Biochemist: The target is acylphosphatase from a Gemmatimonadota bacterium: MSQGASAPETRRAFRVVGRVQGVGFRWWAFRHARELGLHGTVRNARDGSVELQVAGPPEAVERFRALMAAGPPGANVRGVEDLGAPDRPLPPTFEIVG

The starting minibinder is: MESKIEYLEEVVEDLEELARRYRGDRRKSRIYRRLARFLRRELERHRDDPDRLMDIFGKHFDAIENSGEPEGLEYLEHFLRQQ

Structural biologist: Every structure and binding outcome here is a computed prediction, not a measurement.

Biochemist: What are the binder substitutions Ser3Thr and Glu10Gln likely to do to binding?

Structural biologist: Likely enhance it, making this the current lead. Thr3, like serine, only grazes target Pro73. Gln10, in helix 1, still rests against target Arg31 but gives up the salt bridge, while binder Tyr7 gains a hydrogen bond to target Val23's backbone. Neither substitution can be credited alone.

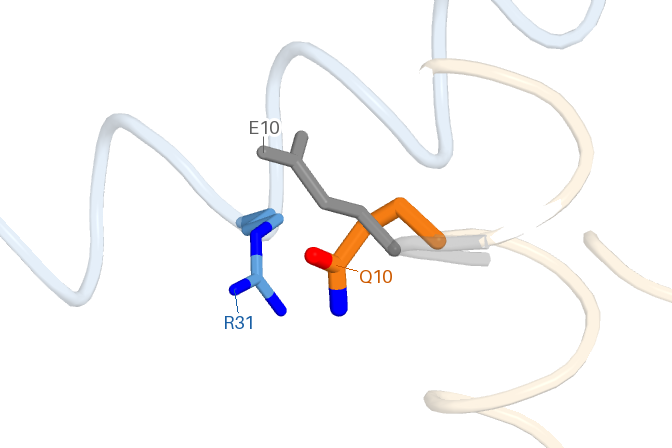
Glu10Gln beside target Arg31, with the old side chain gray, the new one orange and target residues blue. The close-ups each come from a single predicted structure, whose polar contacts are dashed; the text follows the consensus of the predictions, so the two can differ.

Biochemist: Were the binder to carry Asp14Trp, how would it fare against the current lead?

Structural biologist: Likely far better, so we keep it. Asp14, in helix 1, touched and hydrogen-bonded to target Trp27. Tryptophan lies against both Trp27 and neighboring Phe30, probably covering this aromatic patch better than a small charged group can. Binder Tyr7 and Val11 also gain contact with Trp27, while Leu18 loses it.

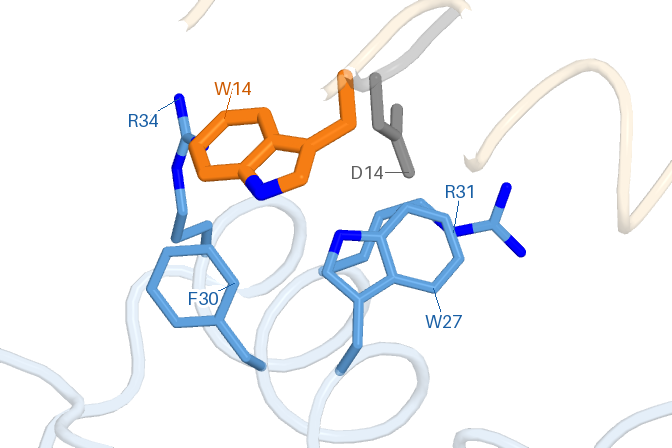
Asp14Trp with target Trp27, Phe30, Arg31 and Arg34.

Biochemist: Do Lys4Arg and Arg21Gln improve recognition of the target?

Structural biologist: No, predicted recognition worsens sharply. Both sit in helix 1. Arg4 leans on target Pro73 as lysine did, and Gln21 removes a positive charge near target Arg34 without making a lasting contact. That looks harmless, so the contacts don't explain the loss.

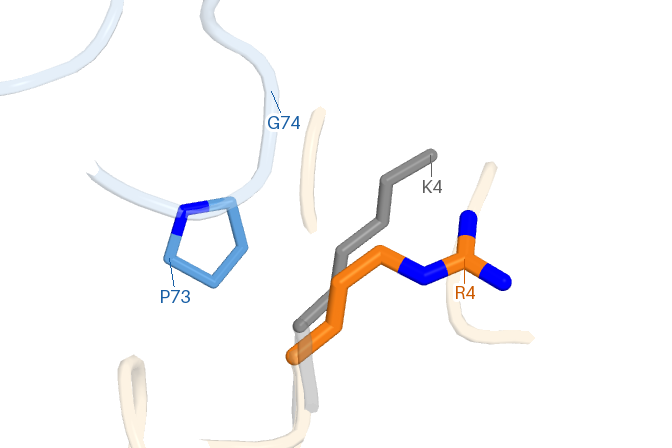
Lys4Arg with target Pro73 and Gly74.

Biochemist: What should Tyr7Trp with Asn66Tyr do to binding?

Structural biologist: Likely diminish it greatly, and no reliable bound arrangement emerges. Binder Tyr7 nestles among target Trp27, Trp28, Pro72 and Pro73 and hydrogen-bonds to the backbone of Val23 and Gly24. Binder Asn66, in a loop, only brushes target Arg26 and Ile96. Tryptophan may not fit tyrosine's niche, though either substitution could be responsible.

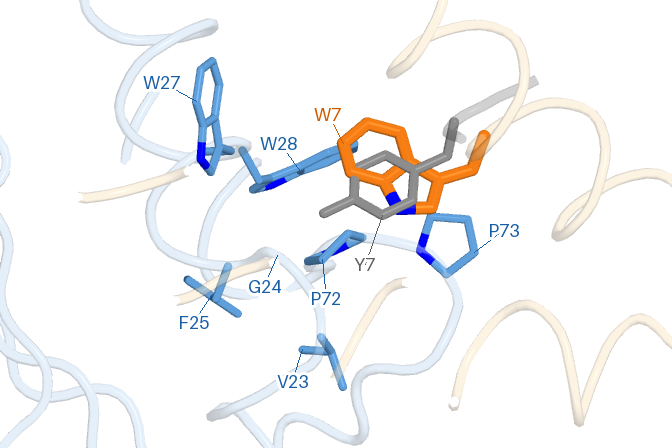
Tyr7Trp with target Val23, Gly24, Trp27, Trp28, Pro72 and Pro73.

Biochemist: How would a binder with Glu2Tyr and Val11Gln compare?

Structural biologist: Likely far worse than the current lead, with its placement uncertain. The pair removes binder Glu2's salt bridge to target Arg31 and puts a polar amide where Val11 meets target Trp27. Either could be costly.

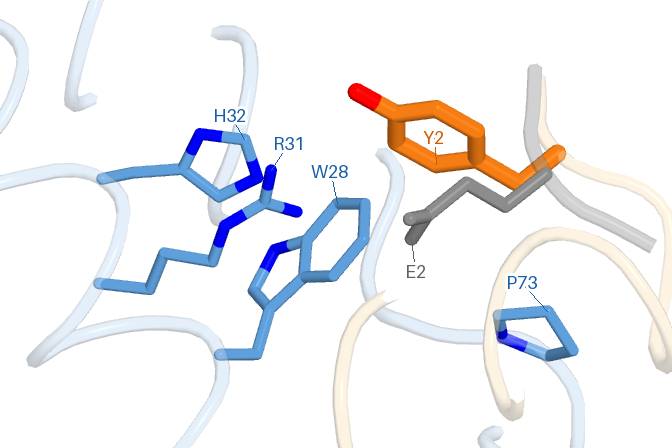
Glu2Tyr with target Trp28, Arg31, His32 and Pro73.

Biochemist: Is recognition improved by Val11Tyr with Asn66Met?

Structural biologist: No, it is predicted to worsen. Tyr11 keeps valine's contact with target Trp27, and Met66 settles against target Arg26 and Gly98. But binder Glu65 loses its packing with Trp27 and its hydrogen bond to target Phe25's backbone. The added bulk may nudge it out of place.

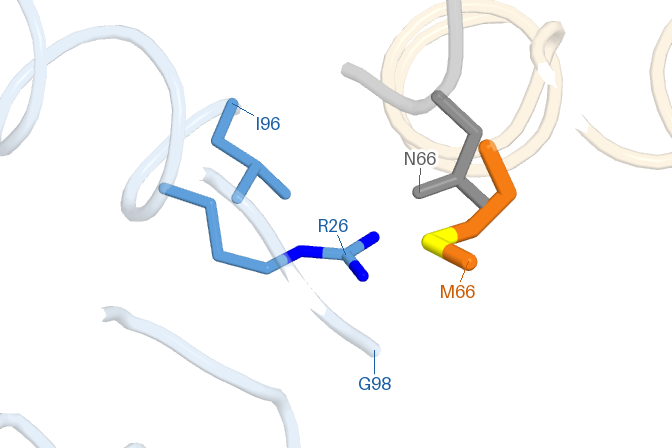
Asn66Met with target Arg26, Ile96 and Gly98.

Biochemist: What's the likely effect of Glu65Arg and Asn66Gly?

Structural biologist: Much weaker predicted binding, with no dependable model of the complex. Binder Glu65, in helix 3, hydrogen-bonds to the backbone of target Phe25, Arg26 and Trp27 and forms a salt bridge with Arg26. Arginine cannot accept those bonds and brings a like charge, a plausible cause, though Gly66 may contribute by loosening the loop.

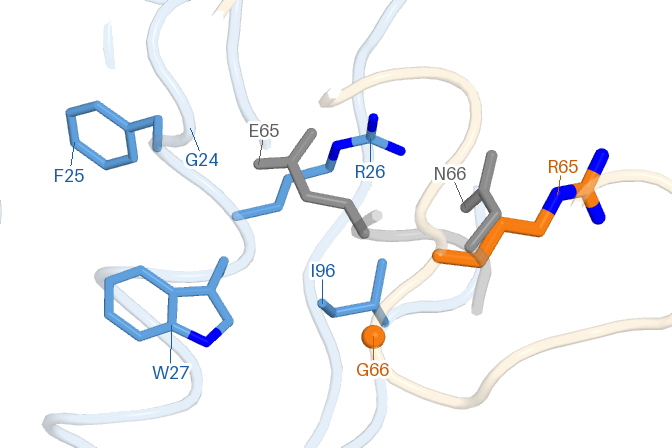
Glu65Arg and Asn66Gly, laid onto the earlier design's pose, with target Gly24, Phe25, Arg26, Trp27 and Ile96.

Biochemist: How would the binder fare carrying Lys4Met and Glu65Phe?

Structural biologist: Likely far worse, and the model cannot place it with confidence. Methionine could in principle replace lysine against target Pro73, but phenylalanine offers neither Glu65's charge nor its hydrogen bonds. I suspect position 65, though this trial doesn't isolate it.

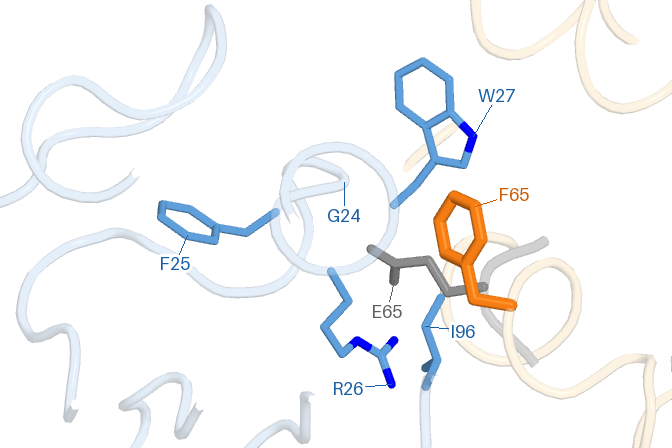
Glu65Phe with target Gly24, Phe25, Arg26, Trp27 and Ile96.

Biochemist: Do Glu17Gln and Phe38Tyr confer better recognition?

Structural biologist: Yes, predicted recognition improves, and this becomes the current lead. Glu17, in helix 1, only skimmed target Arg34, and neither Gln17 nor either residue at 38, in helix 2, holds a steady target contact. Binder Arg21 no longer sits near Arg34, which may ease repulsion, but the cause is unclear.

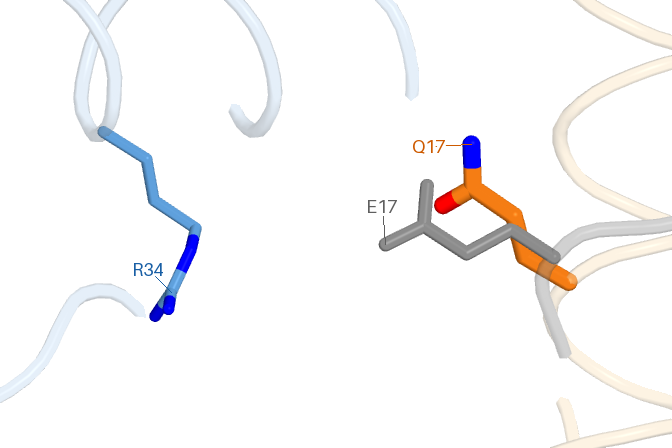
Glu17Gln with target Arg34.

Biochemist: What is Tyr7Leu likely to do to binding?

Structural biologist: Likely diminish it severely, leaving no trustworthy binding position. Leucine lacks both the ring that meets the target's tryptophans and prolines and the hydroxyl for bonding to its backbone. Since tryptophan also fared badly, albeit in a pair, the site seems to need tyrosine's particular shape and chemistry.

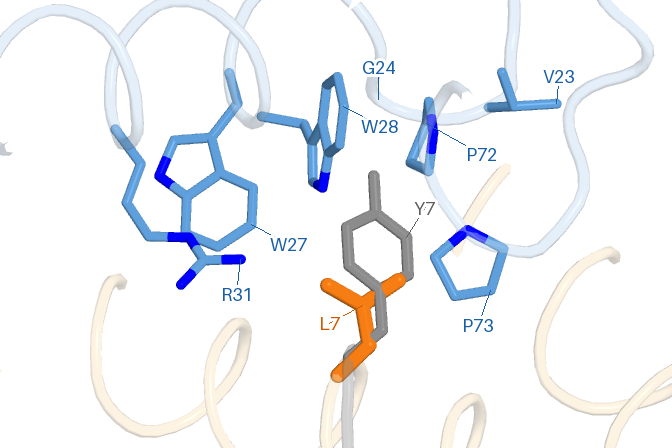
Tyr7Leu, laid onto the earlier design's pose, with target Val23, Gly24, Trp27, Trp28, Pro72 and Pro73.

Biochemist: With Asp62Phe and Glu65Arg, where would the binder stand?

Structural biologist: Likely far below the current lead, with no convincing fit to the target. Both helix 3 acids form salt bridges with target Arg26, and both are gone. Every replacement of Glu65 so far accompanies a large predicted loss, although always alongside another substitution.

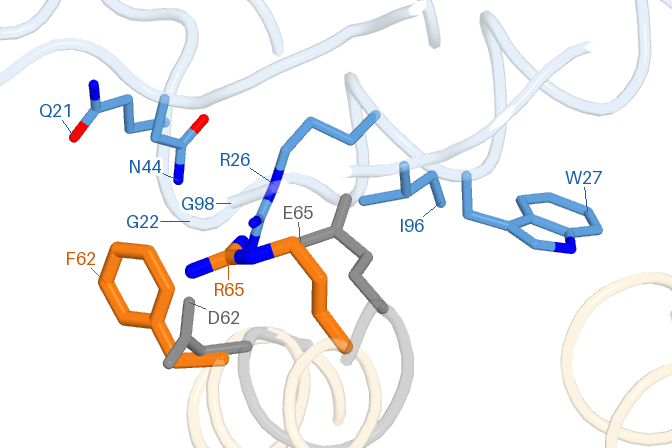
Glu65Arg and Asp62Phe, laid onto the earlier design's pose, with target Arg26, Trp27, Asn44 and Ile96.

Biochemist: Does Thr3Tyr improve recognition?

Structural biologist: No, predicted recognition falls steeply. Tyrosine, in the binder's opening loop, presses against target Pro73, which threonine hardly reached. The contacts don't account for the drop, and more contact evidently needn't mean a better design.

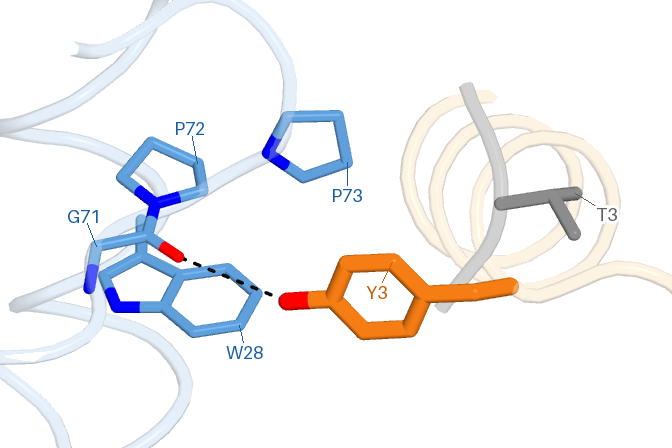
Thr3Tyr with target Trp28, Gly71, Pro72 and Pro73.

Biochemist: What would Thr3Ala and Gly58Pro likely do to binding?

Structural biologist: Likely weaken it greatly, and the bound arrangement becomes uncertain. Binder Thr3 and Gly58 make only glancing contact, with target Pro73 and Gly22 respectively. Proline may distort helix 3, which carries Phe61, Asp62 and Glu65, but Ala3 could also matter.

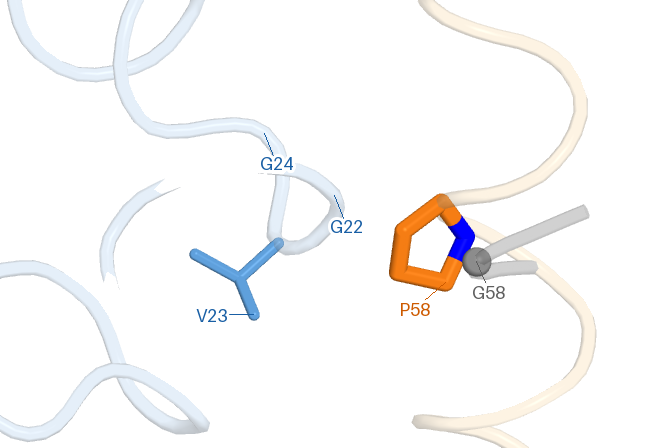
Gly58Pro, laid onto the earlier design's pose, with target Gly22, Val23 and Gly24.

Biochemist: Were the binder to carry Met54Thr, how would it do?

Structural biologist: Likely far worse, with no well-defined complex. Binder Met54 only lightly touches target Pro73 and Gly74, so direct contacts explain little. Threonine is shorter, polar and less suited to helices, so it may undermine helix 3.

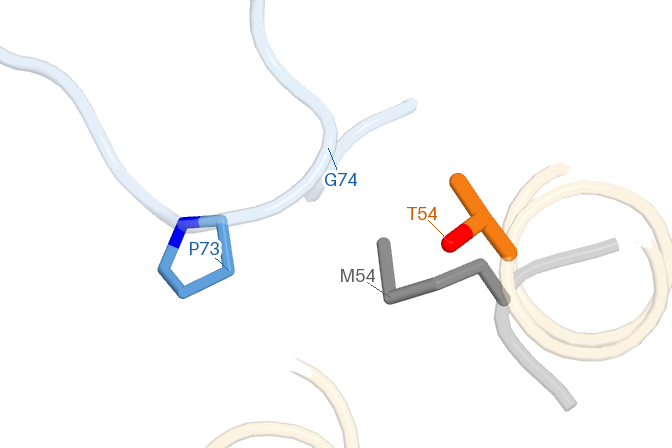
Met54Thr with target Pro73 and Gly74.

Biochemist: Do Thr3Ser and Phe61Tyr help recognition?

Structural biologist: No, it is predicted to worsen greatly, and the binder's position is unresolved. Binder Phe61 lies against target Gly22, Val23 and Gly24, perhaps too snugly for an added hydroxyl. Serine was tolerated near target Pro73 in the starting design, which points toward Tyr61 without proving it.

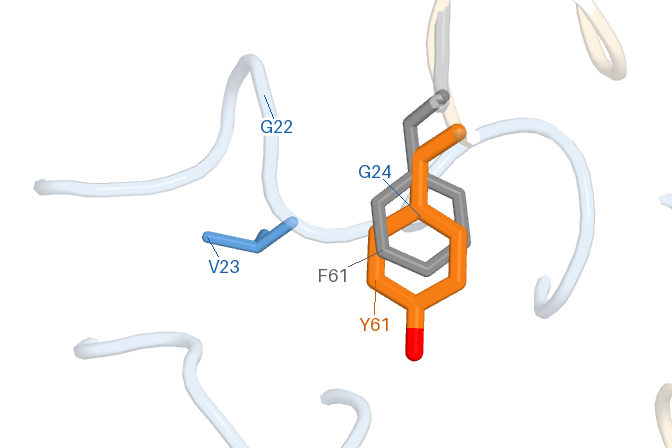
Phe61Tyr with target Gly22, Val23 and Gly24.

Biochemist: What are Gln10Leu and Asn66Leu likely to do to binding?

Structural biologist: Likely enhance it, so both join the current lead. Gln10 brushed target Trp27, and Leu10 brushes Trp27 and Arg31. Asn66, which hydrogen-bonded to target Arg26 in the previous lead, gives way to a leucine resting on target Gly98. Nonpolar contact may help at these edges, but the substitutions can't be separated, and Met66 also reached Gly98 in a variant that fared worse.

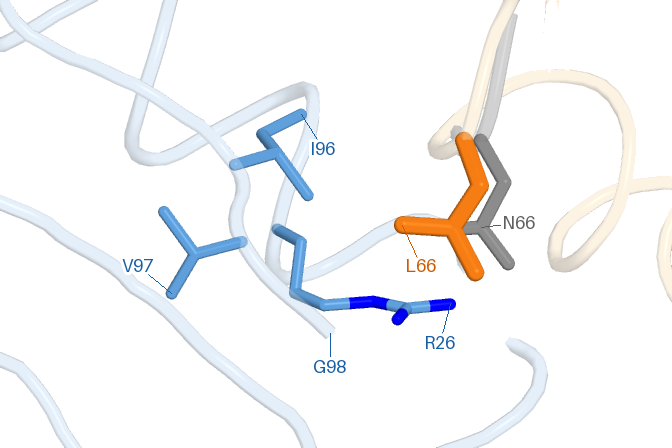
Asn66Leu with target Arg26, Ile96, Val97 and Gly98.

Biochemist: Which design is best overall?

Structural biologist: That one, with a confidently modelled interface and far better predicted binding than the start. It carries Ser3Thr, Glu10Leu, Asp14Trp, Glu17Gln, Phe38Tyr and Asn66Leu: METKIEYLELVVEWLEQLARRYRGDRRKSRIYRRLARYLRRELERHRDDPDRLMDIFGKHFDAIELSGEPEGLEYLEHFLRQQ

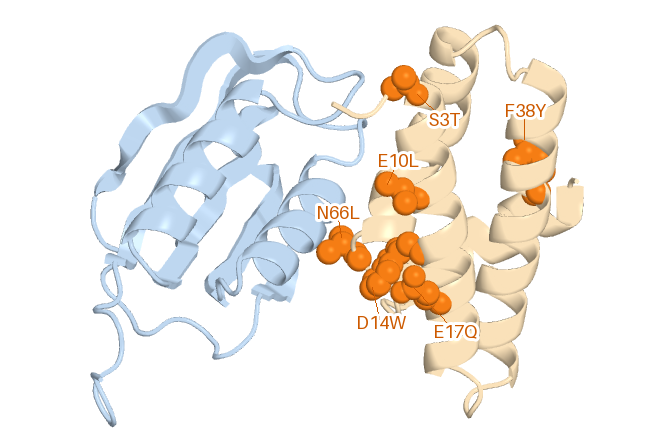
The final complex, target pale blue and binder pale orange, with side chains that differ from the start as orange spheres.

Biochemist: So what does this target want from a binder?

Structural biologist: On helix 1, the predictions favor tryptophan at 14 over target Trp27 and Phe30, the clearest single gain. They also favor a compact nonpolar Val11 against Trp27, and Tyr7 among the target's tryptophans and prolines, bonding to the backbone of Val23 and Gly24.

On helix 3, they favor Phe61 against target Val23 and Gly24, Met54 near Val23, and acids at 62 and 65 facing Arg26, with Glu65 also bonding to the backbone from Phe25 to Trp27. At the edges, binder Glu2 pairs with target Arg31, Lys4 meets Pro73, and leucine is accommodated at 10 and 66.

The predictions argue against leucine at 7, tyrosine at 3 and threonine at 54. Less certainly, since the evidence comes from paired substitutions, they also disfavor replacing Glu65, enlarging residues 7, 11 or 61, and putting proline in helix 3.